Interviewer: The target is a YkgJ family cysteine cluster protein from Desulfobacterales, possibly one domain of a longer chain. Its sequence: MRSEITPEDLFECQQCGQCCHGYGGTYISRTDIENIAAYLGISEAVFLCRYCTPSAGGYVLAQKDDGFCVFWDQLCTIHPVKPRMCRAWPFIENLLKNPAGWDVMAEACPGMRTGFDKNDILRCVREKLHERDAMRNRQSESPADGKSS
The starting binder is a nanobody of 124 residues. Its sequence: QVQLVESGGGLVQAGGSLRLSCAASRRGGYIRALAWFRQAPGKEREFVAKIVTIDDFTTYGDSVKGRFTISRDNAEYLVYLQMDSLKPEDTAVYYCAASTRIGEDDYEEEFYYWGQGTQVTVSS

Predicted structure:
């Protein structure tokens, strides 16, 4: 009945690879480690050793020499189990302070649709961030930290 | 659908060399492991060598370690098995195999796509 805009109306990943390249890397959670290792058919220890890099007390996915994620090959080869950080894009907290950033981000991300009212965008961002925070509250704050376990 | 076609088999004298090739189609999902297996008459299929497409990590069966080398073309549709210092015991049908999983075990059950095989015969 209501014609409220949903997050799915605003974004559909086109697997263009732009977010799979760049500075800082993709941090992975404990759950991401479990899901990706199982998907690849390897142990968590092998996954961390071969396809991840320690960073800031946790792990990021390894990068190839060209700066792309190790799992990028013309598409995301782990897309069904892509990390929480990758699943959260483009509904990032920074948009709450600067919703005009949506249109700027859309210039680089073909999955982002434009022409929507700022209030619809902000509502969708808050909805997705609330879902993220609810999941974090069920789990302690423990992102992937293979060093301490 | 992944298709695998082996070539390069034949007759060779003991101590000789052969190079097997396998062409894998680019269709049918992302291939993460490519391998060679072999089967001598009356025996179970035996693991020979595997290469992981993400990082070219290789593993070898104990009976061929040091004599055989698996490699692949960077285009990711050709895999090779260089077989040196061949012995009569290497006589078998050699199969190319592929999986969409990396896997840690080199059992044939980890591989879902198979070629038709190429005969290698090593005479004494």
């Amino acid at each position: 009945m209501r014609s409220e805009i949903t997050p799915e109306d605003l974004f559909e990943c086109q697997q263009c690879g732009q977010c799979c390249h760049g500075y800082g890397g993709t941090y992975i959670s404990r759950t991401d480690i479990e899901n990706i290792a199982a998907y690849l058919g390897i142990s968590e220890a092998v996954f961390l050793c071969r396809y991840c890099t320690p960073s800031a007390g946790g792990y990021v996915l390894a990068q190839k020499d060209d700066g792309f994620c190790v799992f990028w090959d013309q598409l995301c080869t782990i897309h069904p189990v892509k990390p929480r950080m990758c699943r959260a894009w483009p509904f990032i907290e920074n948009l709450l302070k600067n919703p005009a950033g949506w249109d700027v981000m859309a210039e680089a991300c073909p999955g982002m649709r434009t022409g929507f009212d700022k209030n619809d965008i902000l509502r969708c961002v808050r909805e997705k961030l609330h879902e993220r925070d609810a999941m974090r509250n069920r789990q302690s704050e423990s992102p992937a930290d293979g060093k301490s376990s | 659908q992944v298709q695998l076609v082996e070539s390069g088999g034949g007759l060779v004298q003991a101590g000789g060399s052969l190079r097997l090739s396998c062409a894998a189609s680019r269709r049918g999902g992302y291939i993460r492991a490519l391998a060679w297996f072999r089967q001598a008459p009356g025996k179970e299929r035996e693991f020979v060598a595997k290469i992981v497409t993400i990082d070219d990590f290789t593993t070898y069966g104990d009976s061929v370690k040091g004599r055989f080398t698996i490699s692949r073309d960077n285009a990711e549709y050709l895999v090779y098995l260089q077989m040196d210092s061949l012995k009569p015991e290497d006589t078998a049908v050699y199969y190319c195999a592929a999986s969409t999983r990396i896997g840690e075990d080199d059992y044939e059950e980890e591989f879902y796509y198979w070629g038709q095989g190429t005969q290698v015969t090593v005479s004494s």
Where does the binder sit?

Designer: On two helices and nearby loops of the target. The binder's CDR3 runs along target Leu40 to Ser43, with Glu104 hydrogen bonding at Ser43. In CDR2, Asp55 forms a salt bridge with target Arg50, and Ile54 rests on target Tyr51 and Phe71. In CDR1, Tyr30 and Arg32 reach target Thr77. Numbering is sequential along each chain. Both the structures and the binding effects are calculated; nobody has measured them. Every variant is built on the baseline, the best design so far, which is replaced only by a variant predicted to be better.

Interviewer: Take Y30F, R32P and I54W. Tyr30 touches target Thr77; Arg32 lies on target Tyr39 and Leu40 and hydrogen bonds to the backbone of Thr77; Ile54 covers target Tyr51 and Phe71. Is binding impaired by these changes?

Designer: Yes, severely impaired, by prediction, so the baseline stays. The model finds no dependable placement for the variant. One likely factor is that Pro32 has no polar side chain to replace Arg32's hydrogen bond, but the three changes can't be separated.

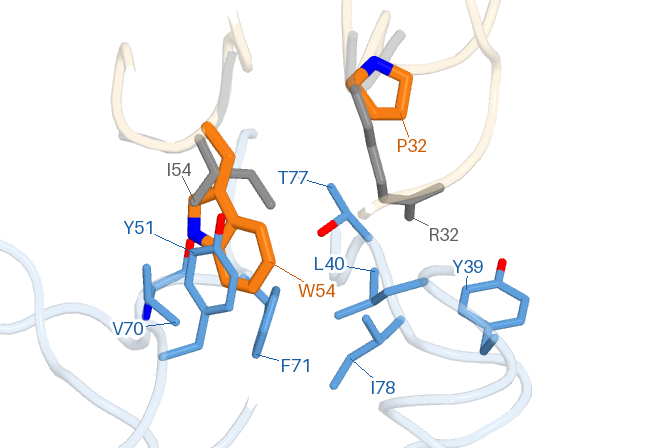
I54W and R32P laid onto the baseline's pose, with the old side chains gray, the new ones orange and target residues including Tyr39, Leu40, Tyr51 and Phe71 blue. Each close-up shows one of several predicted models, with close polar atoms joined by dashes; only those that persist from model to model count as bonds in the text.

Interviewer: Next, Y30G, I54F and I102V. Tyr30 and Ile54 are as before, and Ile102, in CDR3, packs against target Leu40, Ile42 and Tyr51 while its backbone pairs with Leu40. Sort the variant into one of three bins: stronger binder, weaker binder, or no change.

Designer: Weaker binder, and by a wide margin in the predictions. The baseline is kept. Again the modelled pose is lost. Gly30 has no side chain to cover Thr77, and Val102 is slightly smaller than isoleucine, so lost contact area may contribute. How much each change matters is unknown.

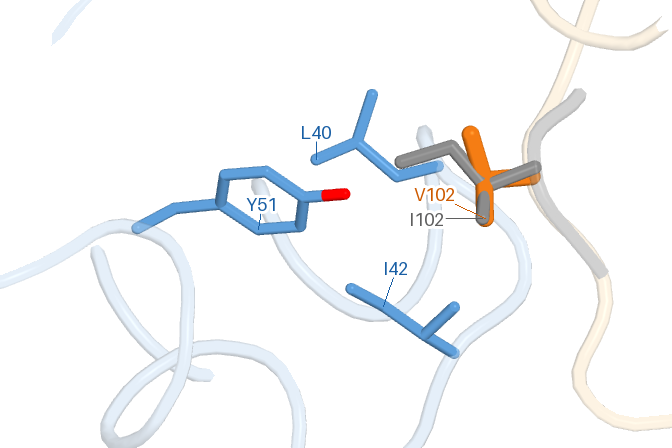
I102V laid onto the baseline's pose, beside target Leu40, Ile42 and Tyr51.

Interviewer: Now Y30E, R32K and E104W. Glu104, in CDR3, packs on target Ile42, Ser43 and Val46 and hydrogen bonds to Ser43, both side chain and backbone. Is this binder worse than the baseline?

Designer: Yes, it is predicted to bind far worse, and the baseline doesn't move. No trustworthy arrangement emerges. Trp104 is bulky and lacks the acid group that glutamate uses at Ser43, which may be part of the problem. Lys32 keeps arginine's positive charge, but that doesn't rescue the combination.

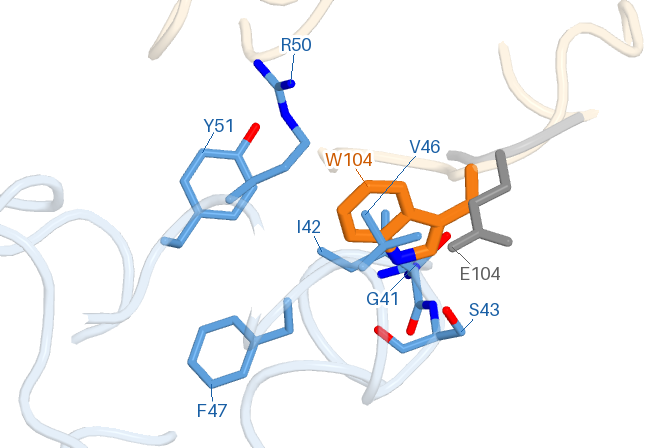
E104W laid onto the baseline's pose, near target Ile42, Ser43, Val46 and Arg50.

Interviewer: What about R32L, G103Y and D106N? Arg32 has its Thr77 hydrogen bond, Gly103 pairs backbone to backbone with target Gly41, and Asp106 has no steady contact. Is the variant an upgrade?

Designer: No, a large downgrade, as predicted, so it isn't carried forward. The model can't place it with confidence. Leu32 can't make a side-chain hydrogen bond, and Tyr103 puts a large ring where there was no side chain. Either could plausibly hurt.

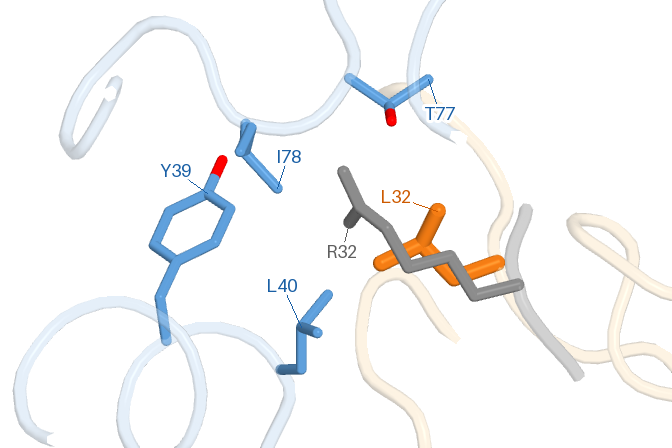
R32L, with target Tyr39, Leu40, Thr77 and Ile78 around the side chain.

Interviewer: Then Y30D, R101G and G103Y. Arg101, in CDR3, lies against target Gly41 and hydrogen bonds to the backbone of Ala38. Is binding impaired here?

Designer: Yes, heavily impaired in the predictions; the baseline holds. The predicted complex is too uncertain to read new contacts from. Gly101 removes the side chain that reached Ala38, a likely loss, though Y30D and G103Y came with it.

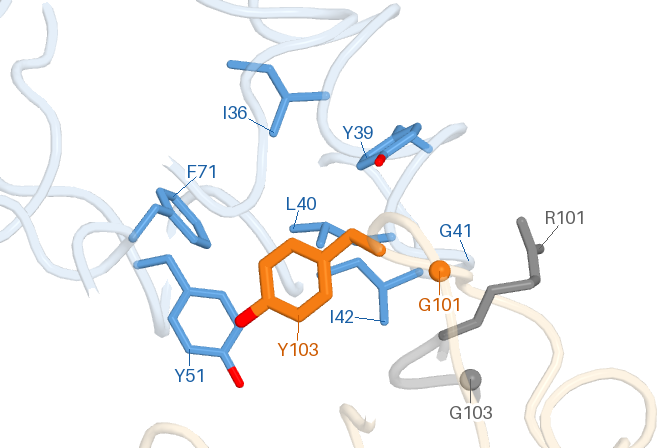
G103Y and R101G laid onto the baseline's pose, close to target Tyr39, Leu40, Gly41 and Ile42.

Interviewer: D55F with E104D. Asp55, in CDR2, has the salt bridge with target Arg50 and packs on Tyr51; Glu104 has its bonds at Ser43. Stronger binder, weaker binder, or no change?

Designer: Weaker binder, with a large predicted drop, and the baseline remains. No pose can be relied on. Phe55 has no charge to pair with Arg50, the likeliest loss. Asp104 keeps the acid but on a shorter side chain, so its share is unclear.

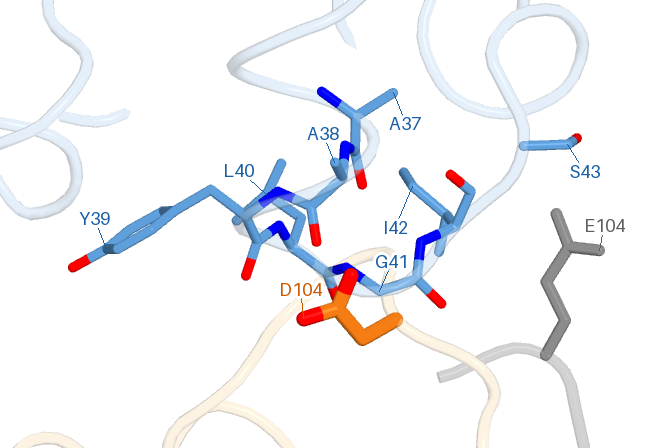
E104D laid onto the baseline's pose, facing target Gly41, Ile42 and Ser43.

Interviewer: D55Y, F57W and E104M. Phe57, also in CDR2, packs on target Arg50, beside Asp55's salt bridge. Is this variant a worse binder than the baseline?

Designer: Yes, much worse by prediction, and it is set aside. The interface isn't modelled reliably. Met104 is long enough but uncharged, and Tyr55 is uncharged too, so two acidic contacts probably go at once. Nothing isolates F57W.

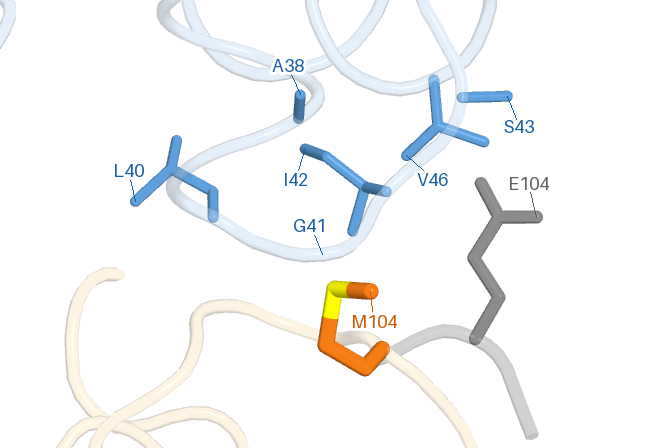
E104M laid onto the baseline's pose, alongside target Ile42, Ser43 and Val46.

Interviewer: D55V and G103E. The first replaces the partner of target Arg50; the second adds a side chain where Gly103 meets Gly41 through its backbone. An upgrade?

Designer: No, a steep downgrade in the predictions, and the baseline is unchanged. The variant has no settled pose. Val55 can't form the salt bridge, which probably matters; Glu103 also adds bulk and charge beside the target, so the blame may be shared.

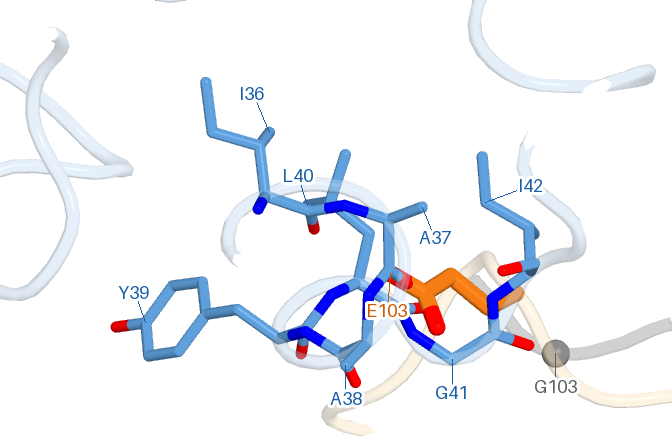
G103E laid onto the baseline's pose, next to target Ala38, Leu40, Gly41 and Ile42.

Interviewer: R32Q and Y112D. Arg32 packs on target Tyr39 and Leu40 and hydrogen bonds to the backbone of Thr77. Tyr112, in CDR3, has no steady contact. Is binding impaired?

Designer: Not at all; it is predicted to be enhanced, and this variant becomes the baseline. Gln32 keeps the Leu40 contact and the Thr77 hydrogen bond but leaves Tyr39. Elsewhere, Tyr30 now also covers target His79 and Pro80, and Ile54 reaches Val70, while Arg101 loses its bond to Ala38 and Gly103 its pairing with Gly41. Glutamine is uncharged yet polar, which probably lets it keep the key bond. Asp112 still touches nothing steadily, so its part is unknown.

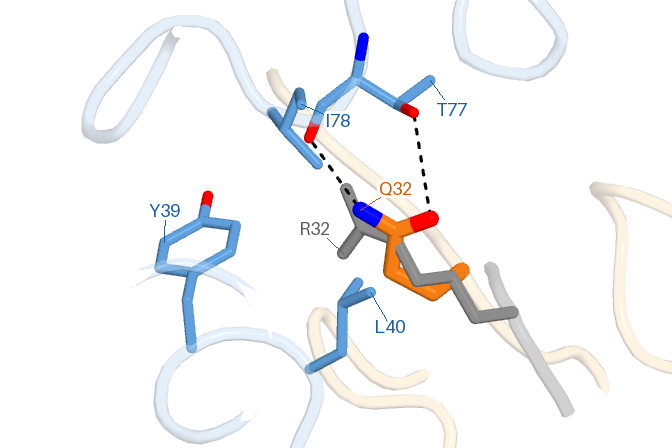
R32Q, near target Tyr39, Leu40, Thr77 and Ile78.

Interviewer: On that baseline, I31K, I54L and D55S. Ile31 has no steady contact, Ile54 covers target Tyr51, Val70 and Phe71, and Asp55 now hydrogen bonds to Tyr51 as well as bridging to Arg50. Which bin?

Designer: Weaker binder, far weaker by prediction, so the baseline stays put. The model offers no firm pose. Ser55 is polar but uncharged, so the salt bridge can't form, which is the likeliest reason. I31K and I54L can't be cleared or blamed.

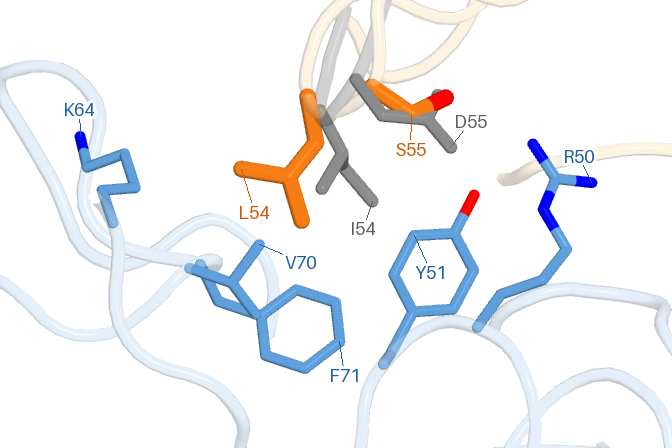
I54L and D55S laid onto the baseline's pose, by target Arg50, Tyr51, Val70 and Phe71.

Interviewer: Y30G, I54P and D55S. Tyr30 now lies across target Leu75, Thr77, His79 and Pro80; Ile54 and Asp55 are as just described. Does it bind worse than the baseline?

Designer: Yes, far worse in the predictions, and the baseline survives. Its placement is unresolved. Gly30 gives up the whole aromatic side chain and Ser55 the charge, so losses at both ends of the site are a reasonable inference.

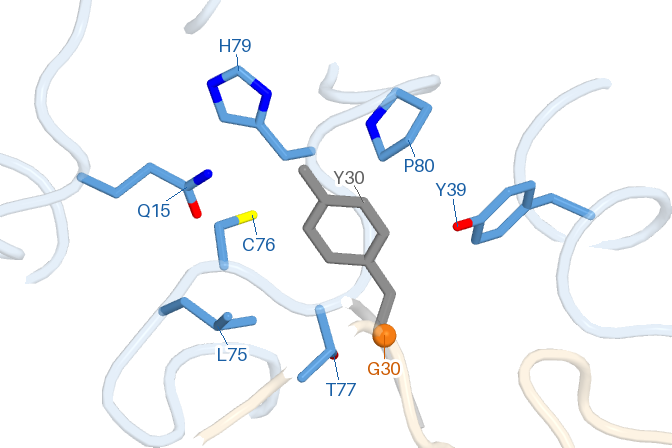
Y30G laid onto the baseline's pose, over target Leu75, Thr77, His79 and Pro80.

Interviewer: D56R, T100L and D105E. Asp56, in CDR2, and Asp105, in CDR3, have no steady contact; Thr100, in CDR3, only grazes target Tyr39. Is this an upgrade?

Designer: Yes, a predicted upgrade, and it becomes the baseline. Yet none of the three new side chains holds a steady contact. Ile54 gains target Thr77 and loses Val70. The contacts don't explain the improvement, nor which change brings it.

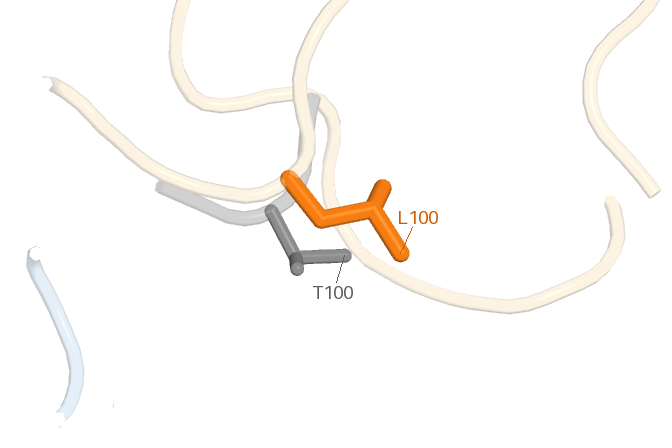
T100L, with no target residue close enough to be drawn.

Interviewer: Q32I and D55L. Gln32 packs on target Leu40 and bonds to the backbone of Thr77; Asp55 holds Arg50 and Tyr51. Is binding impaired?

Designer: Yes, drastically, according to the predictions, and the baseline carries on. No convincing pose appears. Both replacements are greasy side chains that can't make the polar contacts they inherit, a likely reason for the fall.

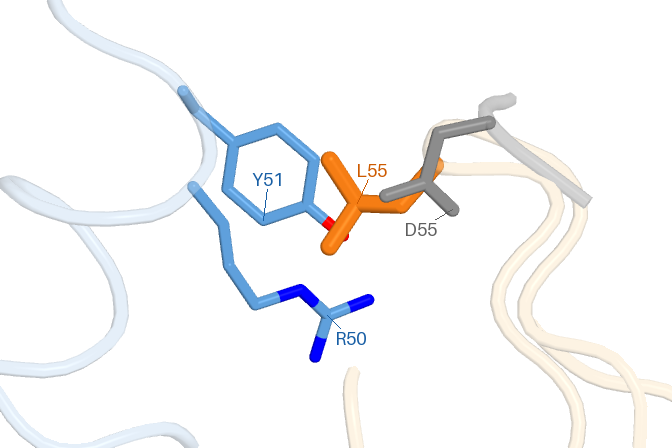
D55L laid onto the baseline's pose, facing target Arg50 and Tyr51.

Interviewer: R26S, T53L and E110N. Arg26, in CDR1, lightly brushes target Asp73, Gln74 and Leu75. Thr53, in CDR2, and Glu110, in CDR3, have no steady contact. Stronger, weaker, or no change?

Designer: Stronger binder, by prediction, and it is the new baseline. Ser26 no longer touches the target, Leu53 just grazes Asp73, Asn110 remains free, and Ile54 lets go of Thr77. These contacts don't account for the gain.

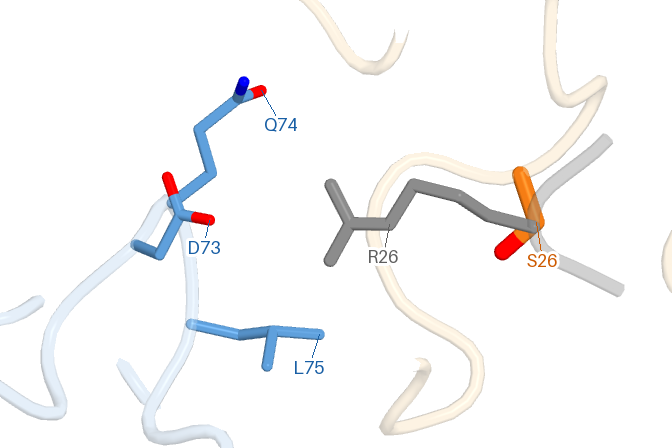
R26S, near target Asp73, Gln74 and Leu75.

Interviewer: L53T, L100T and D112Y. Each restores the starting residue. Leu53 grazes target Asp73, Leu100 slightly touches Tyr39, and Asp112 touches nothing steadily. Is this a worse binder than the baseline?

Designer: Yes, it is predicted to bind worse, though without the collapse of pose seen in some variants. The baseline is kept. Thr53 loses its faint contact, Thr100 still grazes Tyr39, and Arg101 even regains its hydrogen bond to the backbone of Ala38. The contacts leave the decline unexplained.

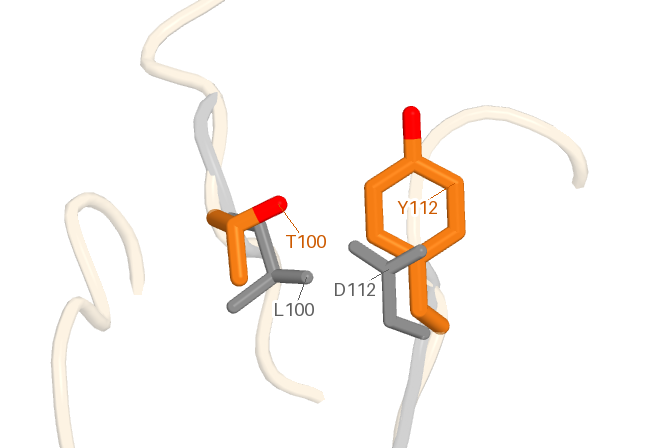
L100T and D112Y, with no target residue close enough to be drawn.

Interviewer: So which design finishes best?

Designer: The one carrying R26S, R32Q, T53L, D56R, T100L, D105E, E110N and Y112D. It is predicted to be far better than the start, with moderate confidence in its modelled interface. Its sequence: QVQLVESGGGLVQAGGSLRLSCAASSRGGYIQALAWFRQAPGKEREFVAKIVLIDRFTTYGDSVKGRFTISRDNAEYLVYLQMDSLKPEDTAVYYCAASLRIGEEDYEENFDYWGQGTQVTVSS

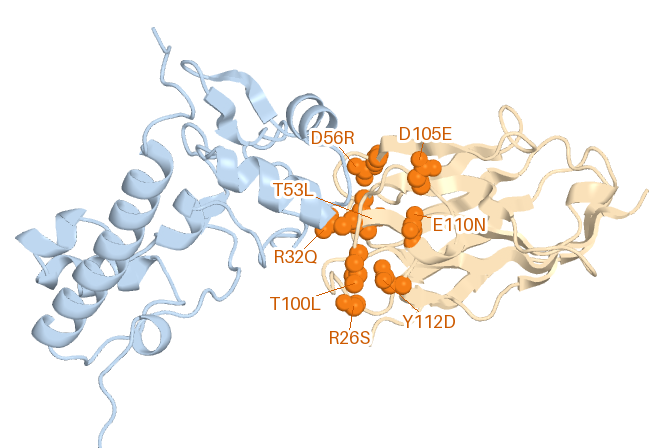
The whole final complex, with the target pale blue, the binder pale orange and the side chains that differ from the start shown as orange spheres.

Interviewer: What does this target want from a binder?

Designer: The predictions favor an acid at 55 to pair with target Arg50: Phe, Tyr, Val, Ser and Leu there all came with large losses, though always alongside other changes. They favor glutamate at 104 for Ser43; Asp, Met and Trp fared badly in combinations. At 32 they favor a polar side chain that can bond to the backbone of Thr77. Gln manages it, while Pro, Leu and Ile can't, and Lys failed in company.

Tyrosine at 30 suits the patch from Leu75 to Pro80, and isoleucines at 54 and 102 suit the greasy surface around Tyr51. No replacement tried at those three positions was predicted to help, but none was tested alone. Gly103 is best left small, since its backbone pairs with the target and both Tyr and Glu came with large losses.

Avoid trading the charged or polar contacts for greasy bulk. Look for gains at the edges, such as 26, 53, 56, 100, 105, 110 and 112, where grouped changes were predicted to help even though the contacts don't show why.